# Heavy- and light-chain mutations in an antibody Fv against a bacterial S4 domain

Target, an RNA-binding S4 protein from Bacteroidota (possibly one domain of it): MLEFELTEDYIELIKLLKVLQIAENGAMAKTLVENGEVVRNGEPESRKRAKIRKGEVIKVLGQTIKVI

Starting antibody Fv, heavy chain then light chain: VH: EVQLVESGPALVKPTQTLTLTCSFSGFSLSTSGMHVSWIRQPPGKALEWLALINVNSDDEYITYSSSLKTRLTISKDTSKSQVVLTMTNMDPVDTATYYCAREGIISGTPIIGFDLWGRGTLVTVSS VL: QPVLTQPPSASGTPGQRVTISCSGSSSNIGLLFVSWYQQVPGTAPKLLIYGNNKRPSGVPDRFSGSKSATSASLAISGLQSEDEADYYCAALDLSGKIYRVFGGGTKLTVL

Everything said here about structure and binding was computed, and nothing was measured at the bench. Residues are numbered sequentially along each chain as shown, so the numbers may not match standard antibody schemes.

The site combined a helical face of the target, including A27, M28, T31 and L32, with nearby loops and strands. In the starting model, the heavy chain covered the strand and loop side. Its Y61 packed against target L61 and G62, D59 formed a salt bridge with target K59, and H35 hydrogen-bonded to the backbone of target G62. Heavy-chain I105 and P110 both rested on target L2, with I105 also touching Q63 and P110 touching Q21.

The light chain covered the helical side. Its L31 packed on target T31, L32 on M28, and F33 on E24 and M28. Light-chain K67 paired with the acidic target E24, which also took a hydrogen bond from N52, while K54 hydrogen-bonded to target Q21. Light-chain I98 sat against target E37 and L61.

Each mutant below was built on the incumbent, meaning the best design up to that point.

## 1. Heavy-chain I105Q

This mutation in CDR-H3 left predicted binding essentially unchanged, so the starting design remained the incumbent. I105 had packed against target L2 and Q63. Q105 kept only a faint contact with L2 and lost the one with Q63.

A polar glutamine is a poorer partner for a greasy leucine, so some loss might have been expected. The model also showed new packing elsewhere, from light-chain F33 to target I22 and from light-chain L94 to target N35. Those contacts may have made up the difference.

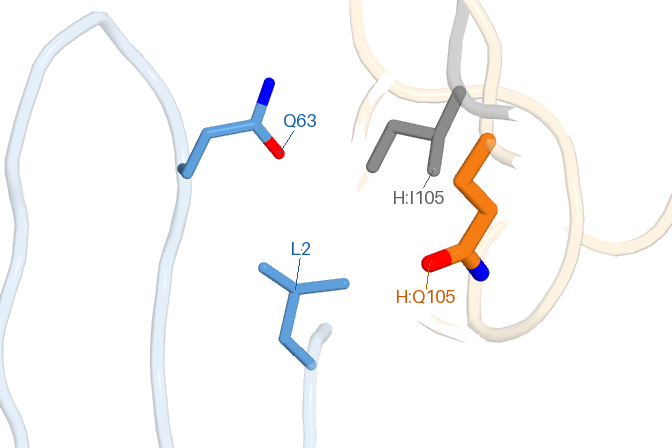
Close-up of heavy-chain I105Q, with the old side chain in gray, the new one in orange and target residues L2 and Q63 in blue. Each close-up shows one of several predicted models, with close polar atoms joined by dashes; the text counts only contacts that most of the models share.

## 2. Light-chain I98P

Predicted binding was stronger with this CDR-L3 mutation, and the mutant became the new incumbent. I98 had packed on target E37 and L61, and P98 packed on the same two residues. Light-chain L92 also gained packing on target L61.

Proline is more compact than isoleucine but still nonpolar, which may suit this spot beside L61. That is an inference, since the direct contacts of residue 98 hardly changed.

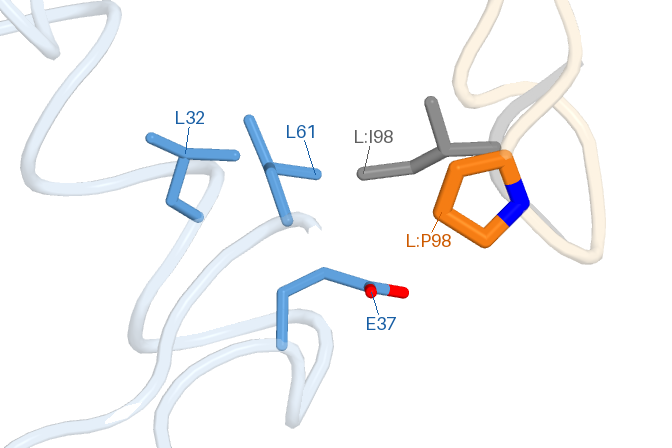
Close-up of light-chain I98P with target residues L32, E37 and L61.

## 3. Light-chain F33R

Swapping this CDR-L1 phenylalanine for arginine made no real difference to predicted binding, and the incumbent kept its place. F33 had packed on target A23 and E24. R33 gave up A23 but still packed on E24, and its backbone formed a hydrogen bond with E24.

Arginine's positive charge is at least compatible with an acidic neighbor, which may be why losing the aromatic ring cost so little. The model showed no salt bridge between the two, however. Farther away, heavy-chain H35 lost its hydrogen bond to the backbone of target G62.

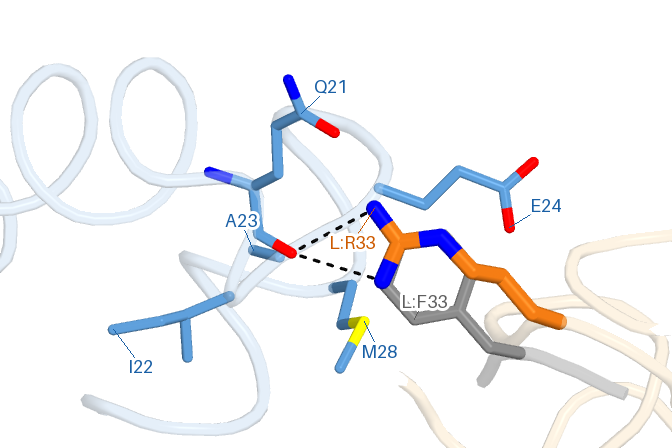
Close-up of light-chain F33R with target residues Q21, I22, A23, E24 and M28.

## 4. Heavy-chain Y61S

This CDR-H2 mutant is expected to be a much weaker binder, so the incumbent stood. Y61 had laid its large side chain against target L61 and G62. The model did not place S61 reliably enough for its contacts to be read.

Serine is far smaller than tyrosine and has no aromatic ring, so it probably cannot cover the same patch of the target.

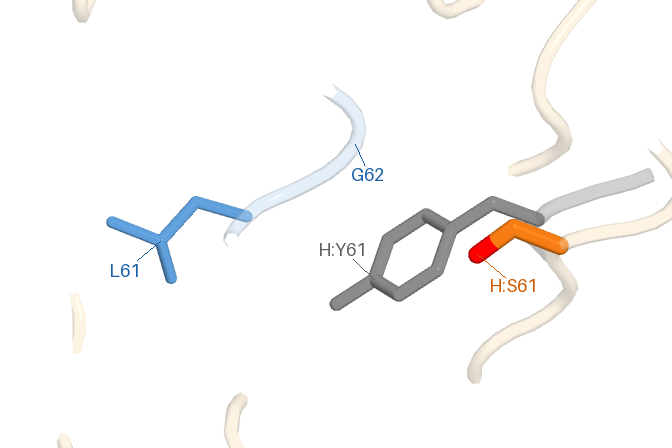
Close-up of heavy-chain Y61S with target residues L61 and G62.

## 5. Heavy-chain D59Y and P110I

With one mutation in CDR-H2 and one in CDR-H3, this double mutant came out level with the incumbent in predicted binding and did not replace it. D59 had formed a salt bridge with target K59. Y59 packed on K59 and G62 instead, and its side chain hydrogen-bonded to the backbone of target G62 and Q63. At the other position, P110 had packed on target L2 and Q63, whereas I110 packed on Q21 and I22.

There were losses too. Heavy-chain H35 no longer touched target G62, and light-chain L92 no longer packed on L61. Tyrosine's broad, partly polar side chain may have replaced what the lost charge pair had supplied, but the two mutations were made together and their effects cannot be separated.

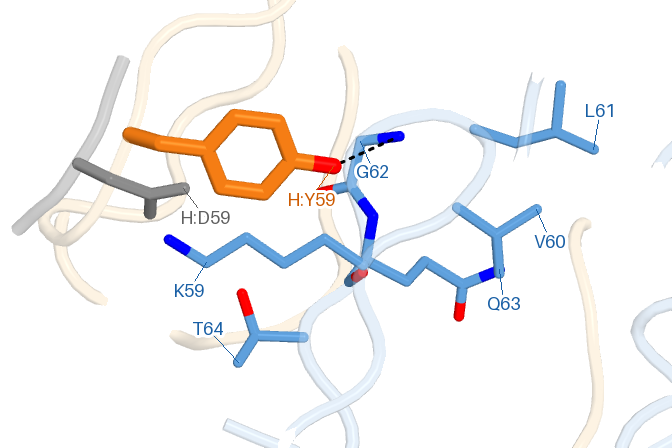
Close-up of heavy-chain D59Y with target residues K59, V60, L61, G62, Q63 and T64.

## 6. Heavy-chain N56F and Y61F

This pair of CDR-H2 mutations gave weaker predicted binding, and the incumbent was retained. N56 had made only a marginal contact with target G62, while Y61 had packed on L61 and G62. Neither new phenylalanine was positioned with enough certainty to say what it touched.

Y61F removes a hydroxyl and keeps the ring, while N56F puts a large nonpolar group where a small polar one had been. This mutant alone cannot show which change did the harm.

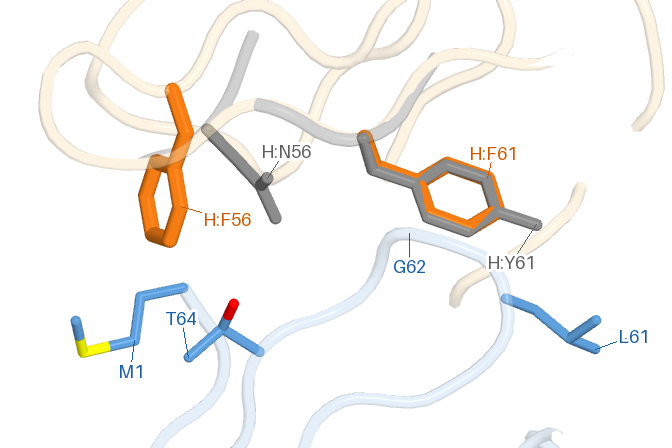
Close-up of heavy-chain Y61F and N56F with target residues M1, L61, G62 and T64.

## 7. Heavy-chain Y61F

On its own, this mutation is predicted to weaken binding greatly, and the incumbent was unchanged. Y61 had packed on target L61 and G62, and the placement of F61 was again too uncertain to interpret.

Y61F by itself is therefore enough to account for a loss like that of the double mutant, and whether N56F helped or hurt remains open. Phenylalanine keeps the ring and nearly all the size, so bulk alone does not seem to satisfy this position. The polar hydroxyl of tyrosine appears to matter, although the model listed no hydrogen bond for it.

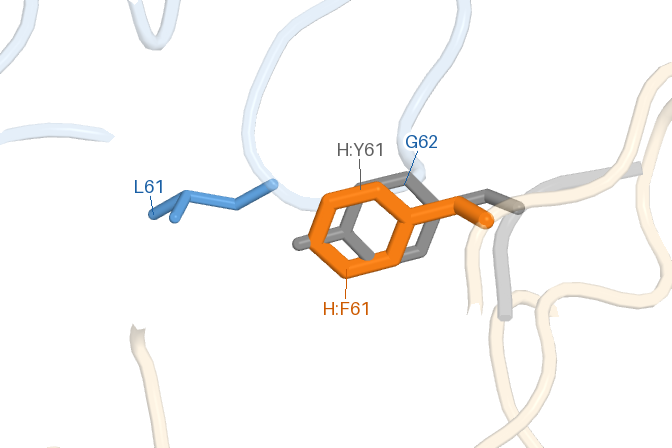
Close-up of heavy-chain Y61F with target residues L61 and G62.

## 8. Light-chain L94I

This CDR-L3 mutation had no clear effect on predicted binding, and the incumbent carried on. L94 had packed on target T31 and L32. I94 made only light contact with T31 and N35.

Leucine and isoleucine are equally nonpolar and the same size, which fits the flat result even though the modelled contacts became thinner.

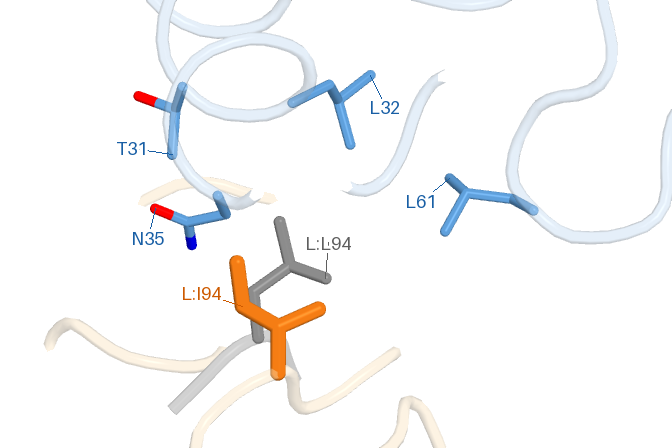
Close-up of light-chain L94I with target residues T31, L32, N35 and L61.

## 9. Light-chain L32T

Here predicted binding was far stronger, and this CDR-L1 mutant took over as the incumbent. L32 had packed on target M28, and T32 did the same. The only other listed change was a loss: heavy-chain H35 no longer hydrogen-bonded to the backbone of target G62.

The contacts therefore do not explain so large a gain. One possibility is that a smaller side chain simply fits better beside M28.

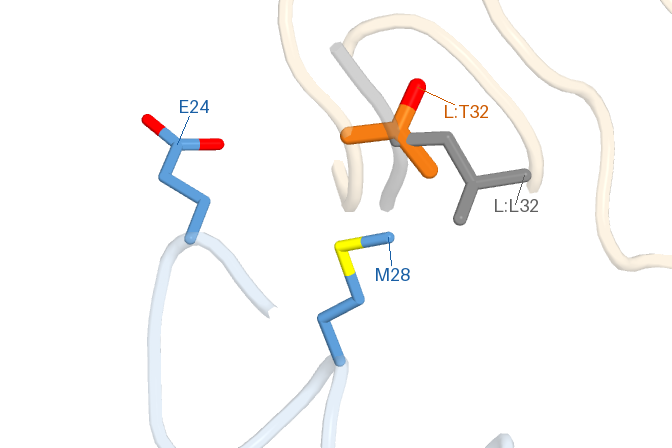
Close-up of light-chain L32T with target residues E24 and M28.

## 10. Heavy-chain D59E

Lengthening this CDR-H2 acid by one carbon left predicted binding about where it was, so the incumbent remained. D59 had formed a salt bridge with target K59, and E59 formed one too.

The negative charge facing the lysine was preserved, which is probably why little changed.

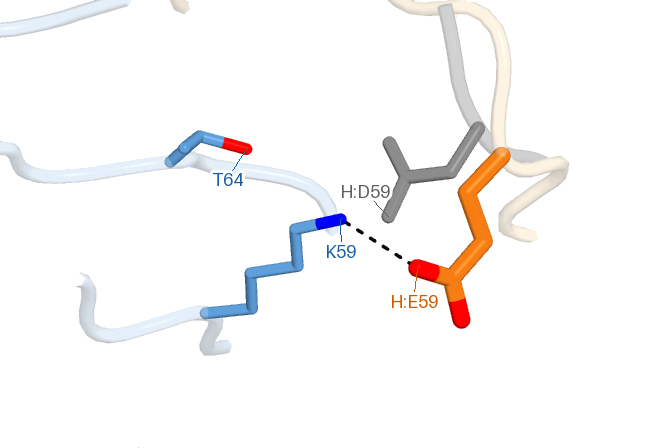
Close-up of heavy-chain D59E with target residues K59 and T64.

## 11. Light-chain T32G

Cutting the side chain back to nothing at this CDR-L1 position scarcely moved predicted binding, and the incumbent, with T32, was kept. T32 had packed on target M28, while G32 only grazed E24 and M28. Elsewhere, light-chain K97 gained a salt bridge with target E37, which may have offset the thinner contact.

Together with the L32T result, this suggests that being rid of the bulky leucine mattered more than anything threonine itself contributed.

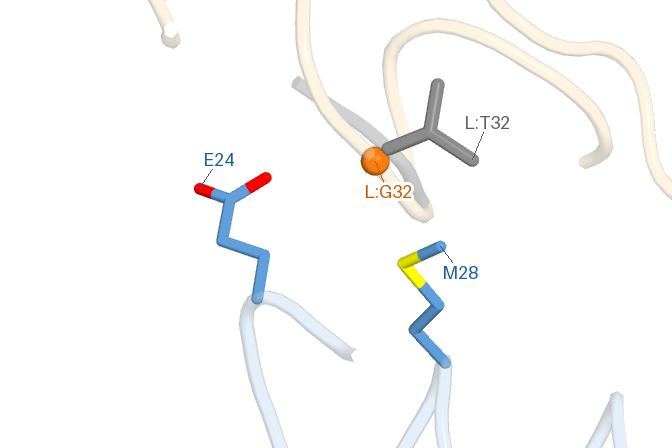
Close-up of light-chain T32G with target residues E24 and M28.

## 12. Heavy-chain T109S and light-chain P98L

This double mutant, with changes in CDR-H3 and CDR-L3, is expected to be a weaker binder, and the incumbent held. T109 had only lightly touched target Q21, and S109 made similarly light contact with L20 and Q21. P98 had packed on target E37 and L61, as L98 did after the change.

The contacts do not reveal the cause, and the pairing leaves the responsible mutation unidentified.

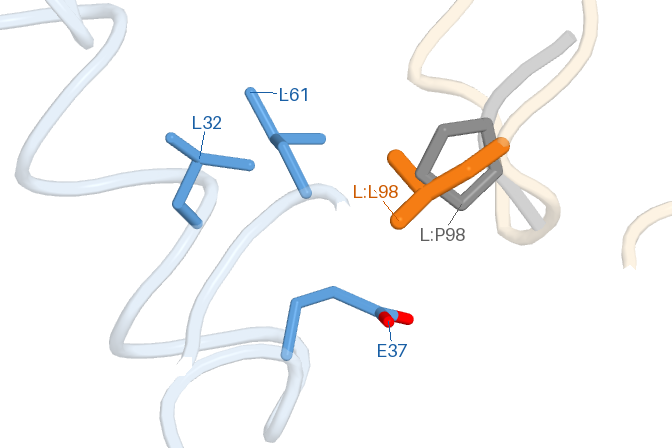
Close-up of light-chain P98L with target residues L32, E37 and L61.

## 13. Light-chain P98L

Alone, this mutation also gave weaker predicted binding, and the incumbent stayed in place. L98 packed on target E37 and L61, just as P98 had. The model even added contacts elsewhere: heavy-chain S32 hydrogen-bonded to the backbone of target T64, and light-chain F33 packed on Q21.

P98L is thus sufficient to explain a drop without T109S. Proline was also favored over isoleucine here, so the larger aliphatic side chains may be too bulky for the spot, even though they reach the same target residues.

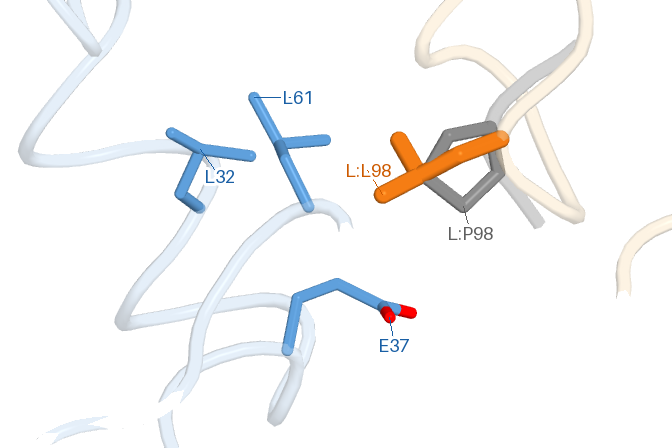
Close-up of light-chain P98L with target residues L32, E37 and L61.

## 14. Light-chain L31A

Shortening this CDR-L1 leucine is predicted to weaken binding, so the incumbent was not displaced. L31 had packed on target A27 and T31. A31 was left with slight contacts to E24, N25 and M28, and light-chain L94 lost its packing on target L32.

Alanine is probably too small to fill the space that leucine occupied against the helix.

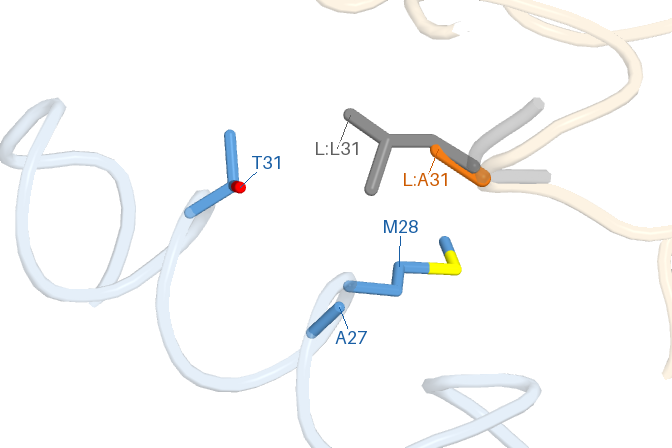
Close-up of light-chain L31A with target residues A27, M28 and T31.

## 15. Heavy-chain G33E and H35L

This pair of CDR-H1 mutations brought stronger predicted binding, and the double mutant became the incumbent. G33 had made no lasting contact with the target. E33 packed on target T64 and hydrogen-bonded to both its side chain and its backbone. H35 had packed on target G62 and hydrogen-bonded to the backbone of L61, whereas L35 kept only the packing.

Elsewhere, heavy-chain D58 gained a salt bridge with target K59, light-chain F33 packed on Q21, and light-chain K54 hydrogen-bonded to Q21. The new polar contacts of E33 are a plausible source of the gain, but neither mutation was tested alone.

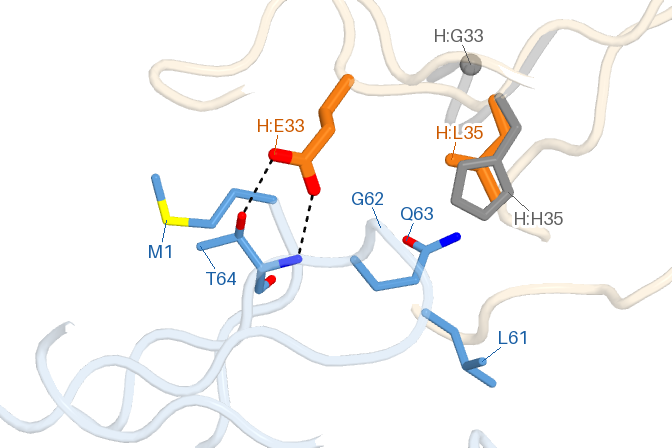
Close-up of heavy-chain G33E and H35L, with the old binder laid onto the new pose and target residues M1, L61, G62, Q63 and T64.

## The best design

The best design was the last incumbent, which carried light-chain I98P and L32T with heavy-chain G33E and H35L. Its predicted binding was far stronger than that of the starting Fv, and its interface was modelled with confidence.

Final antibody Fv, heavy chain then light chain: VH: EVQLVESGPALVKPTQTLTLTCSFSGFSLSTSEMLVSWIRQPPGKALEWLALINVNSDDEYITYSSSLKTRLTISKDTSKSQVVLTMTNMDPVDTATYYCAREGIISGTPIIGFDLWGRGTLVTVSS VL: QPVLTQPPSASGTPGQRVTISCSGSSSNIGLTFVSWYQQVPGTAPKLLIYGNNKRPSGVPDRFSGSKSATSASLAISGLQSEDEADYYCAALDLSGKPYRVFGGGTKLTVL

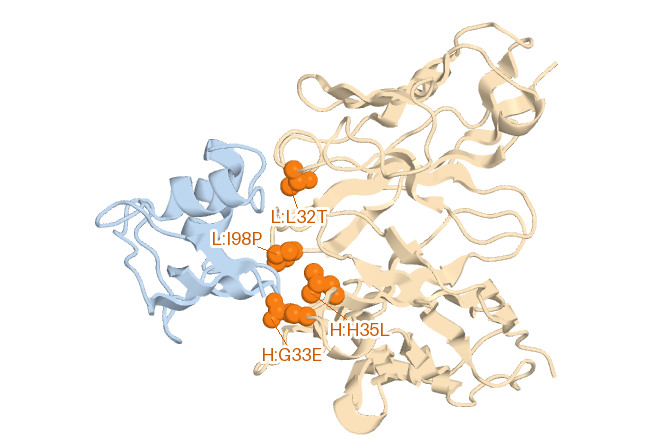
The whole final complex, with the target in pale blue, the binder in pale orange and the side chains that differ from the start as orange spheres.

## What this target wants from a binder

The predictions favor a tyrosine at heavy-chain 61, set against target L61 and G62. Both serine and phenylalanine were much worse there, so the position seems to need a large aromatic side chain with its hydroxyl.

Target K59 suits an acidic partner. Aspartate and glutamate did equally well at heavy-chain 59, although tyrosine also held up when combined with P110I, so the charge may not be essential. Target T64 can be reached by a glutamate at heavy-chain 33, a change seen only together with H35L.

On the light chain, the predictions favor leucine at 31 to fill space against target A27 and T31, a small residue at 32 beside M28, and proline at 98 against E37 and L61. Light-chain 33 and 94 and heavy-chain 105 were more forgiving of the single changes tried. Light-chain K67 and N52 both engaged the acidic target E24 in the final model, but neither was varied, so their importance is untested.

What to avoid, on these predictions, is altering heavy-chain Y61, trimming light-chain L31, or placing leucine at light-chain 32 or 98. Matching contacts were no guarantee of matching predicted strength: at light-chain 98, isoleucine, proline and leucine all packed on the same two target residues, yet proline was favored over both.